User: What surface does this 80-residue minibinder cover on its target, the ubiquinone biosynthesis accessory factor UbiK from Gammaproteobacteria?

Target: MQSSDRLIELVEKLSSLIPEGSQEFKDDVKNNIKVLLEDYLRKLKLVSREEFDIQKEVLLKTRLKIEELEKKLNN

Starting binder: SKKAKTKYYREKNEAASKSLNYLTHDEVKDELDKIVDEGGEDDLDKFVKLLEKVEEKFSPEFKALVKLNKKTEKFLDENQ

In silico complex, binder last:
Amino acid sequence: MQSSDRLIELVEKLSSLIPEGSQEFKDDVKNNIKVLLEDYLRKLKLVSREEFDIQKEVLLKTRLKIEELEKKLNN
Amino acid sequence: SKKAKTKYYREKNEAASKSLNYLTHDEVKDELDKIVDEGGEDDLDKFVKLLEKVEEKFSPEFKALVKLNKKTEKFLDENQ
Repeated sequence: MQSSDRLIELVEKLSSLIPEGSQEFKDDVKNNIKVLLEDYLRKLKLVSREEFDIQKEVLLKTRLKIEELEKKLNN
Repeated sequence: SKKAKTKYYREKNEAASKSLNYLTHDEVKDELDKIVDEGGEDDLDKFVKLLEKVEEKFSPEFKALVKLNKKTEKFLDENQ
């Protein structure tokens, strides 16, 4: 839900910044934005903040348990 | 060996933690704001469809993180 709202907001910002001009110029600008967005978002690892924070908490919890297990094994 | 598997999960946990540090909404908004500064305002529907398609592709990387956490928890439970 929140990620969909953020996408709509970003698209509105992008739409407001597309310059007016000839149709050929607008098509070139749109294609450049499309390529940059595809590349940028392909590199991004976005999920909802709530879902991501749950997994972040698990990572931190398991890190502590791994460290405890390492101490036991090194005795 | 148990010691080797513990090192493996430690290393995977550290790699995932570094990936978490690079995945903030503020950094995403900064990068998108840069792209928007170069953009225009036509064809909103085309951009929405593009972003929706790209958002569907984020699931595999998140699923990998979830799967790693499940495997790590299982290993830790078996070796407490």

Model: It covers a long, largely hydrophobic strip along UbiK's helices. The strip runs from Leu7 through Leu37 and Leu41, across a loop bearing Leu46 and Val47, and past Phe52, Leu59 and Ile66 to Leu73. Polar target residues such as Gln55, Thr62 and Glu70 offer hydrogen bonds and charge pairing. All structures and binding effects here are computed predictions, with no laboratory measurement behind them.

User: Take the best design so far as the baseline for each mutant, beginning with the starting binder. What does Y22I do?

Model: The mutant is expected to be a stronger binder. Tyr22, in a binder loop, has no stable partner, whereas isoleucine rests against the target's Phe52. A compact, branched side chain may fit beside that ring more easily. Y22I enters the baseline.

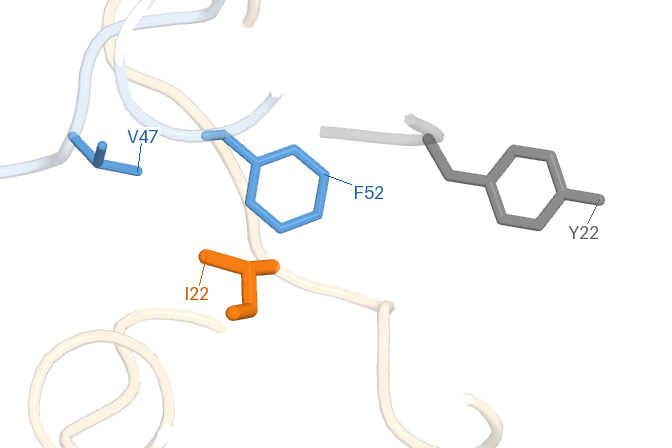
Y22I beside target Val47 and Phe52, with the old binder overlaid on the new pose, the old side chain gray, the new one orange and target residues blue. In every panel, a dashed line is a polar contact in that particular model; the text counts only contacts that most of the models share.

User: What about K2L+F47I?

Model: Predicted binding is stronger, and both substitutions are kept. In the binder's first helix, Leu2 meets target Leu73, as lysine does. In its third, Phe47 reaches target Phe25, Ile33 and Leu37, while Ile47 retains only Leu37. Its second helix gains contacts with target Leu41 and Leu46, so the hydrophobic surfaces may settle together better, though neither substitution can be credited alone.

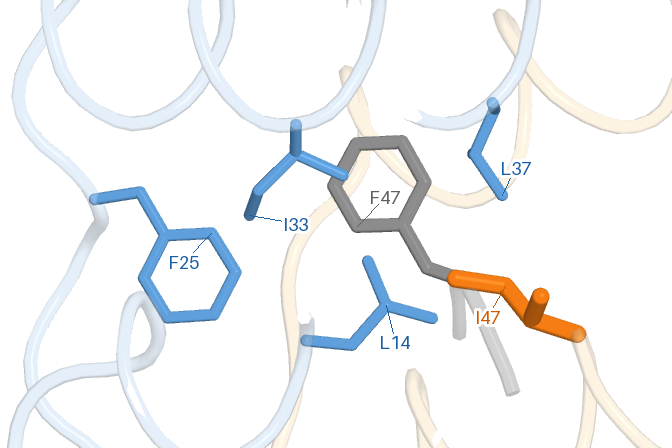
F47I with target Leu14, Phe25, Ile33 and Leu37.

User: How does S59I fare?

Model: It comes out ahead in the prediction and joins the baseline. Ser59, in the binder's third helix, only grazes target Leu46, while isoleucine nestles against both Leu44 and Leu46. Replacing a small polar group with hydrocarbon probably covers those leucines better.

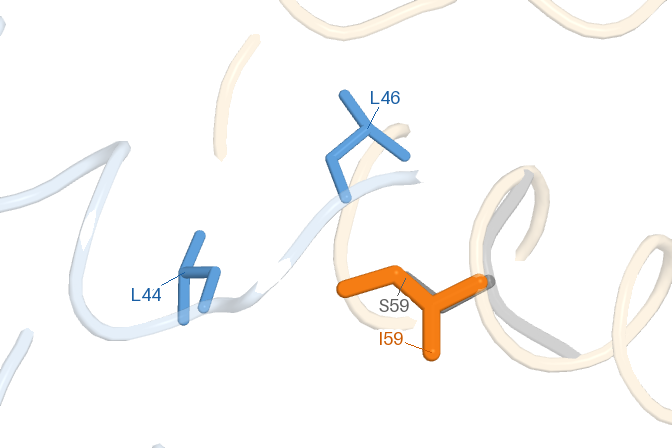
S59I with target Leu44 and Leu46.

User: And H25Y+T72S?

Model: Predicted binding is about the same, so the baseline stays. In the binder's second helix, Tyr25 trades histidine's contact with target Leu46 for Arg42, keeping Leu41 and the backbone hydrogen bond to Val47. In the third helix, Ser72 lacks threonine's methyl group and keeps target Thr62 but loses Ile66.

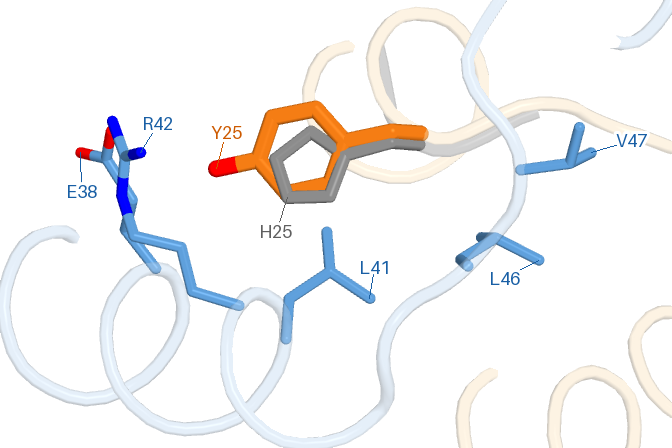
H25Y with target Glu38, Leu41, Arg42, Leu46 and Val47.

User: What happens with V66D?

Model: It is predicted to be harmless, but is not adopted. Val66, in the binder's third helix, leans on target Gln55, which aspartate hardly reaches. That contact seems to contribute little.

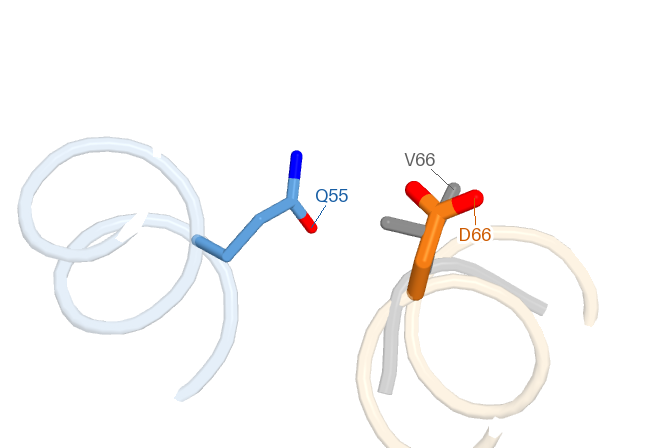
V66D with target Gln55.

User: What does H25Y do alone?

Model: It comes out level in the prediction. The tyrosine again exchanges target Leu46 for Arg42, and here its hydroxyl can also hydrogen-bond to Glu38. The bond to target Val47 persists, as suits an interaction between backbones. The baseline keeps His25.

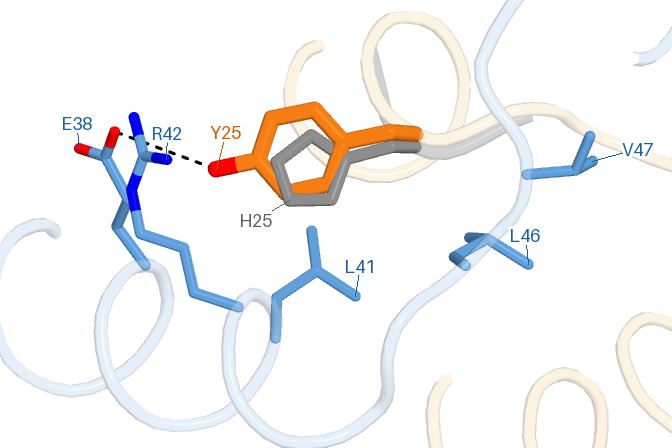
H25Y alone, with target Glu38, Leu41, Arg42, Leu46 and Val47.

User: How about V28Y+E41N?

Model: This mutant is expected to be a weaker binder and is set aside. Tyr28, in the binder's second helix, touches target Leu41 and Leu46 just as valine does. In a binder loop, Glu41 has no lasting contact, while Asn41 meets target Gly21 and hydrogen-bonds to Gln23. Binder Thr24 loses target Phe52. The bulky tyrosine might disturb nearby packing, but the pair leaves the cause open.

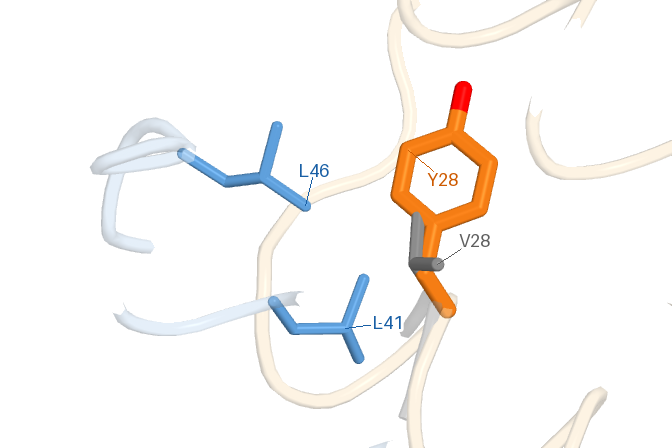
V28Y with target Leu41 and Leu46.

User: What is the effect of D37F+F58K?

Model: Predicted binding is weaker, so neither is kept. Asp37, in the binder's second helix, forms a salt bridge with target Lys34. Phenylalanine gives that up, retaining the backbone hydrogen bond to target Lys30. Third-helix position 58 only brushes target Leu46 with either side chain. The lost charge pair or a new charge near hydrophobic surface could be responsible.

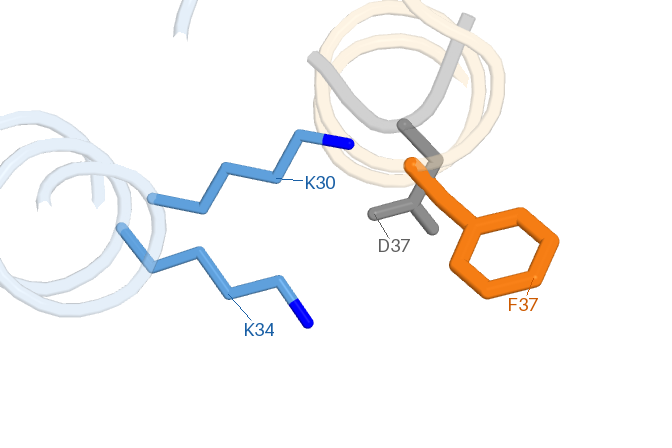
D37F with target Lys30 and Lys34.

User: And I59V?

Model: The prediction is essentially unchanged. The shorter valine keeps target Leu46 but lets go of Leu44, which binder Val54 picks up. A smaller branched hydrophobic residue apparently suffices here, though Ile59 stays in the baseline.

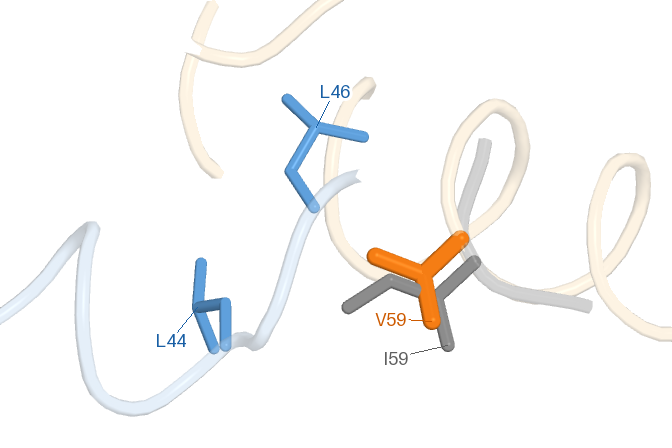
I59V with target Leu44 and Leu46.

User: What does N69L+N79Y give?

Model: Binding is expected to be similar, and the baseline holds. Both sit in the binder's third helix. Asn69 hydrogen-bonds to target Gln55 and touches Val58, whereas leucine lies against Val58, Leu59 and Thr62. Binder Asn13 also loses its hydrogen bonds, so added packing may be offsetting lost polar contacts. Position 79 skims target Leu69 either way.

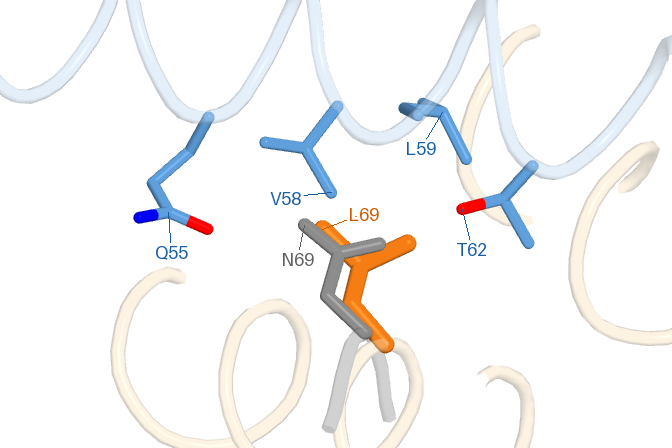
N69L with target Gln55, Val58, Leu59 and Thr62.

User: How does D33I+E41S compare?

Model: It ties with the baseline in the prediction and is not retained. Asp33, in the binder's second helix, lies against target Lys34, while isoleucine only grazes Lys34 and Glu38, charged neighbors that offer it little. Binder Ser41, like the glutamate, finds no regular partner.

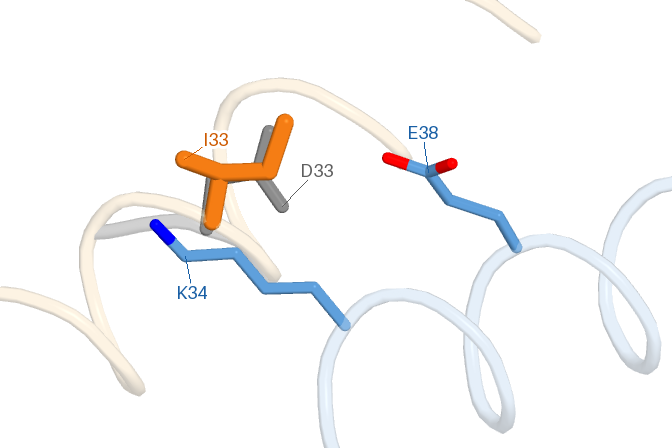
D33I with target Lys34 and Glu38.

User: What about E41R?

Model: It is predicted to be harmless, with no gain to carry forward. Neither side chain at this binder loop position engages the target consistently, which probably explains the indifference to reversing its charge.

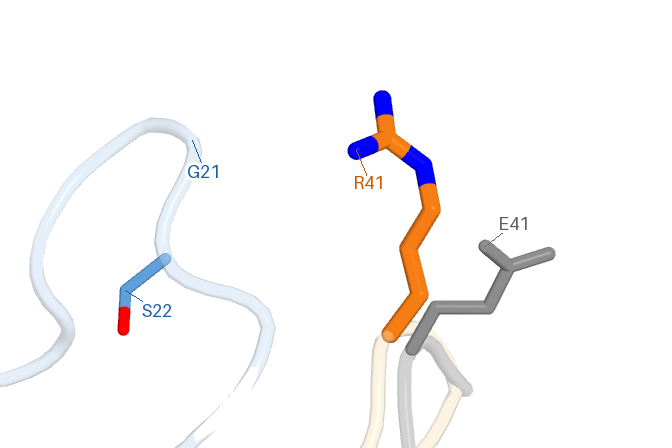
E41R with target Gly21 and Ser22.

User: And Y9L+F58Y?

Model: Predicted binding holds steady, and so does the baseline. Binder position 9, in the first helix, has only glancing contact with target Ile66 before and after. The same goes for binder position 58 and target Leu46. Both seem peripheral to the interface.

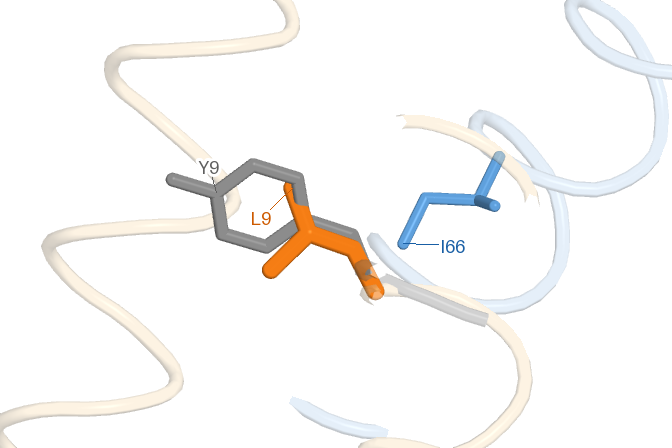
Y9L with target Ile66.

User: What does L76P do?

Model: It comes out about even in the prediction. Leu76, near the end of the binder's third helix, contacts target Thr62, Lys65 and Ile66. Proline meets target Leu69 instead, and the nearby binder backbone gains hydrogen bonds to Lys65. Proline usually disrupts helices, but may cost less so near the terminus. The baseline keeps leucine.

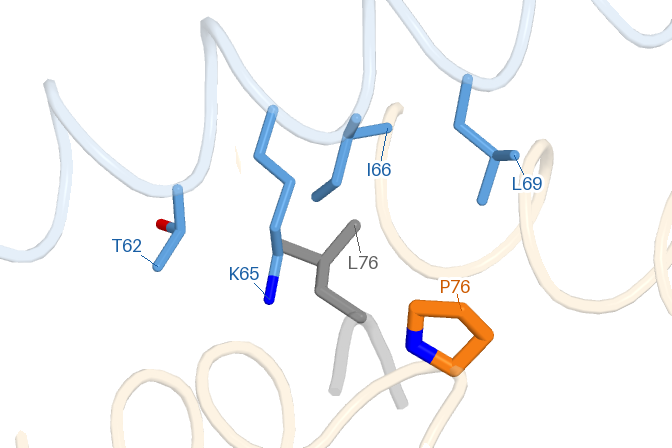
L76P with target Thr62, Lys65, Ile66 and Leu69.

User: How does E52R fare?

Model: It is predicted to be neutral and is left out. Glutamate and arginine both rest on target Leu7 from the binder's third helix. The contact presumably uses their hydrocarbon stems, whatever the charge at the tip.

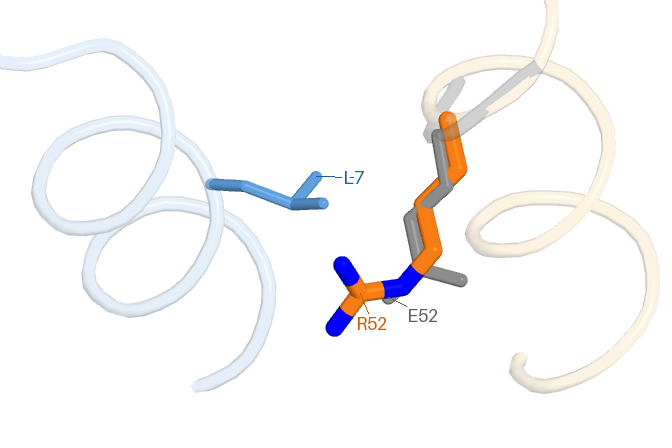
E52R with target Leu7.

User: What about D37T+N79D?

Model: Expected binding is much the same, leaving the baseline in place. Binder Thr37 keeps the backbone bond to target Lys30 and replaces the Lys34 salt bridge with a hydrogen bond, suggesting that a negative charge is dispensable here. Binder Asp79 loses asparagine's faint contact with target Leu69.

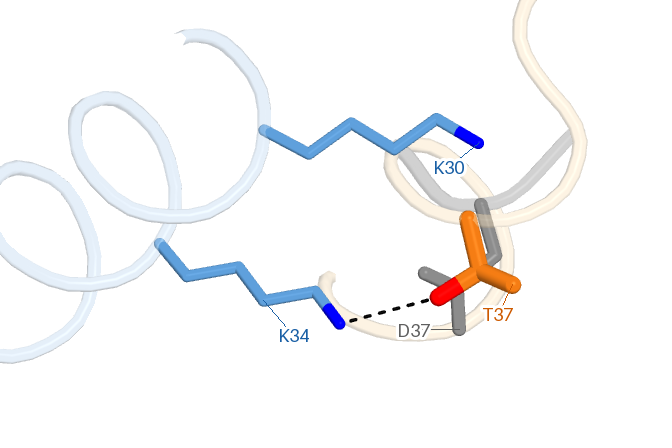
D37T with target Lys30 and Lys34.

User: What happens with K3Y+G39L?

Model: The pair makes little predicted difference and is not kept. Tyr3, in the binder's first helix, preserves lysine's contact with target Leu73 and adds a hydrogen bond to its backbone. In a binder loop, Gly39 brushes target Gln23, while leucine reaches Glu24 and Phe25. Binder Arg10 gains a salt bridge to target Glu67, and binder Glu27 loses its bridge to Arg49. Added contacts need not strengthen predicted binding.

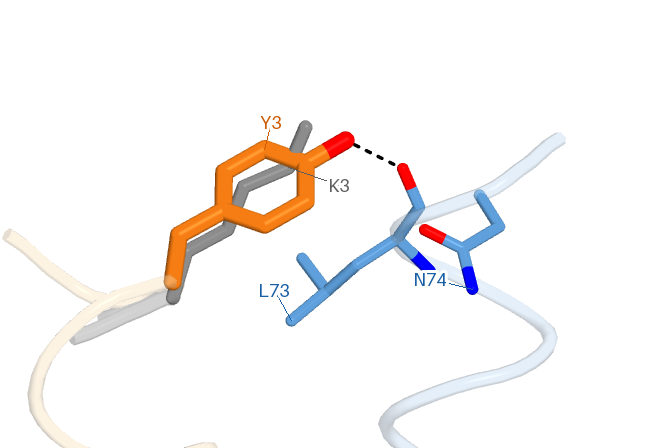
K3Y with target Leu73 and Asn74.

User: And K29A+F62L?

Model: Predicted binding is far weaker, and the mutant is dropped. Ala29, in the binder's second helix, loses lysine's contact with target Glu38. Phe62, in the third, spans target Val47, Phe52 and Gln55, whereas leucine reaches only Val47. Removing the ring plausibly leaves a gap in the middle of the interface, although the lost lysine may matter too.

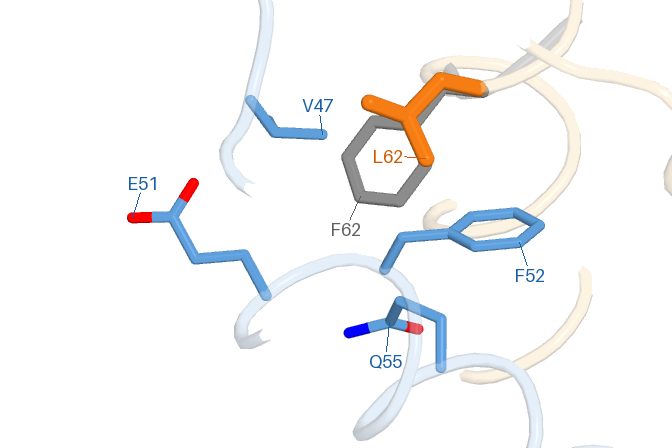
F62L with target Val47, Glu51, Phe52 and Gln55.

User: How about L76V?

Model: It is predicted to be harmless, and the baseline is unchanged. Valine keeps target Lys65 and Ile66 but loses Thr62. Binder Glu73 picks up that threonine and binder Asp77 forms a salt bridge with target Lys65, perhaps compensating for the shorter side chain.

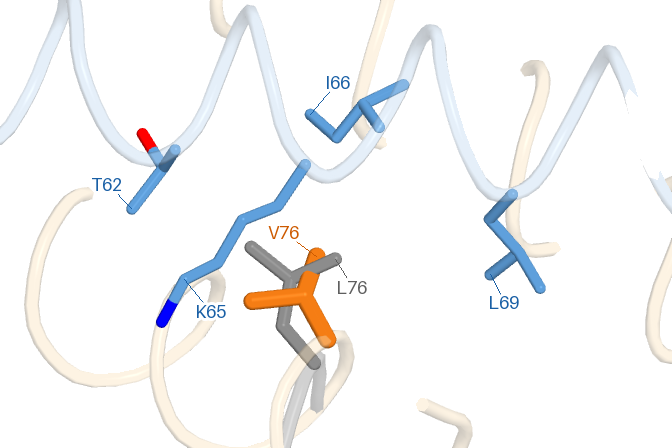
L76V with target Thr62, Lys65, Ile66 and Leu69.

User: Which design is best overall, and what does this target want from a binder?

Model: The best carries K2L+Y22I+F47I+S59I. It is expected to be a far stronger binder than the start, and its interface is predicted with confidence.

Its sequence: SLKAKTKYYREKNEAASKSLNILTHDEVKDELDKIVDEGGEDDLDKIVKLLEKVEEKFIPEFKALVKLNKKTEKFLDENQ

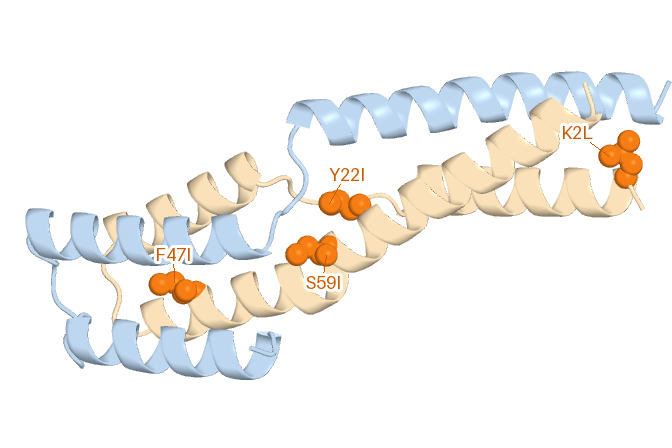
The whole final complex, with the target pale blue, the binder pale orange and side chains that differ from the start as orange spheres.

The predictions favor hydrophobic coverage of UbiK's central loop and the helices flanking it. On the binder, that means isoleucine at 22 against target Phe52, isoleucine or valine at 59 against target Leu46, and probably phenylalanine at 62 across target Val47, Phe52 and Gln55. Binder Leu2 and Ile47 are supported only as a pair.

Polar contacts surround this packing in the model. Binder Arg10 pairs with target Glu70, binder Asn13 bonds to target Thr62, and either histidine or tyrosine at binder position 25 preserves the backbone bond to target Val47. Aspartate or threonine at binder position 37 suits target Lys34. Binder positions 52, 66 and 76 accept quite different side chains without predicted gain or loss.

The predictions disfavor K29A+F62L most, and also V28Y+E41N and D37F+F58K. Since these are all pairs, the cautious reading is to avoid shortening binder Lys29 and Phe62, enlarging Val28, making position 37 hydrophobic or putting a charge at 58.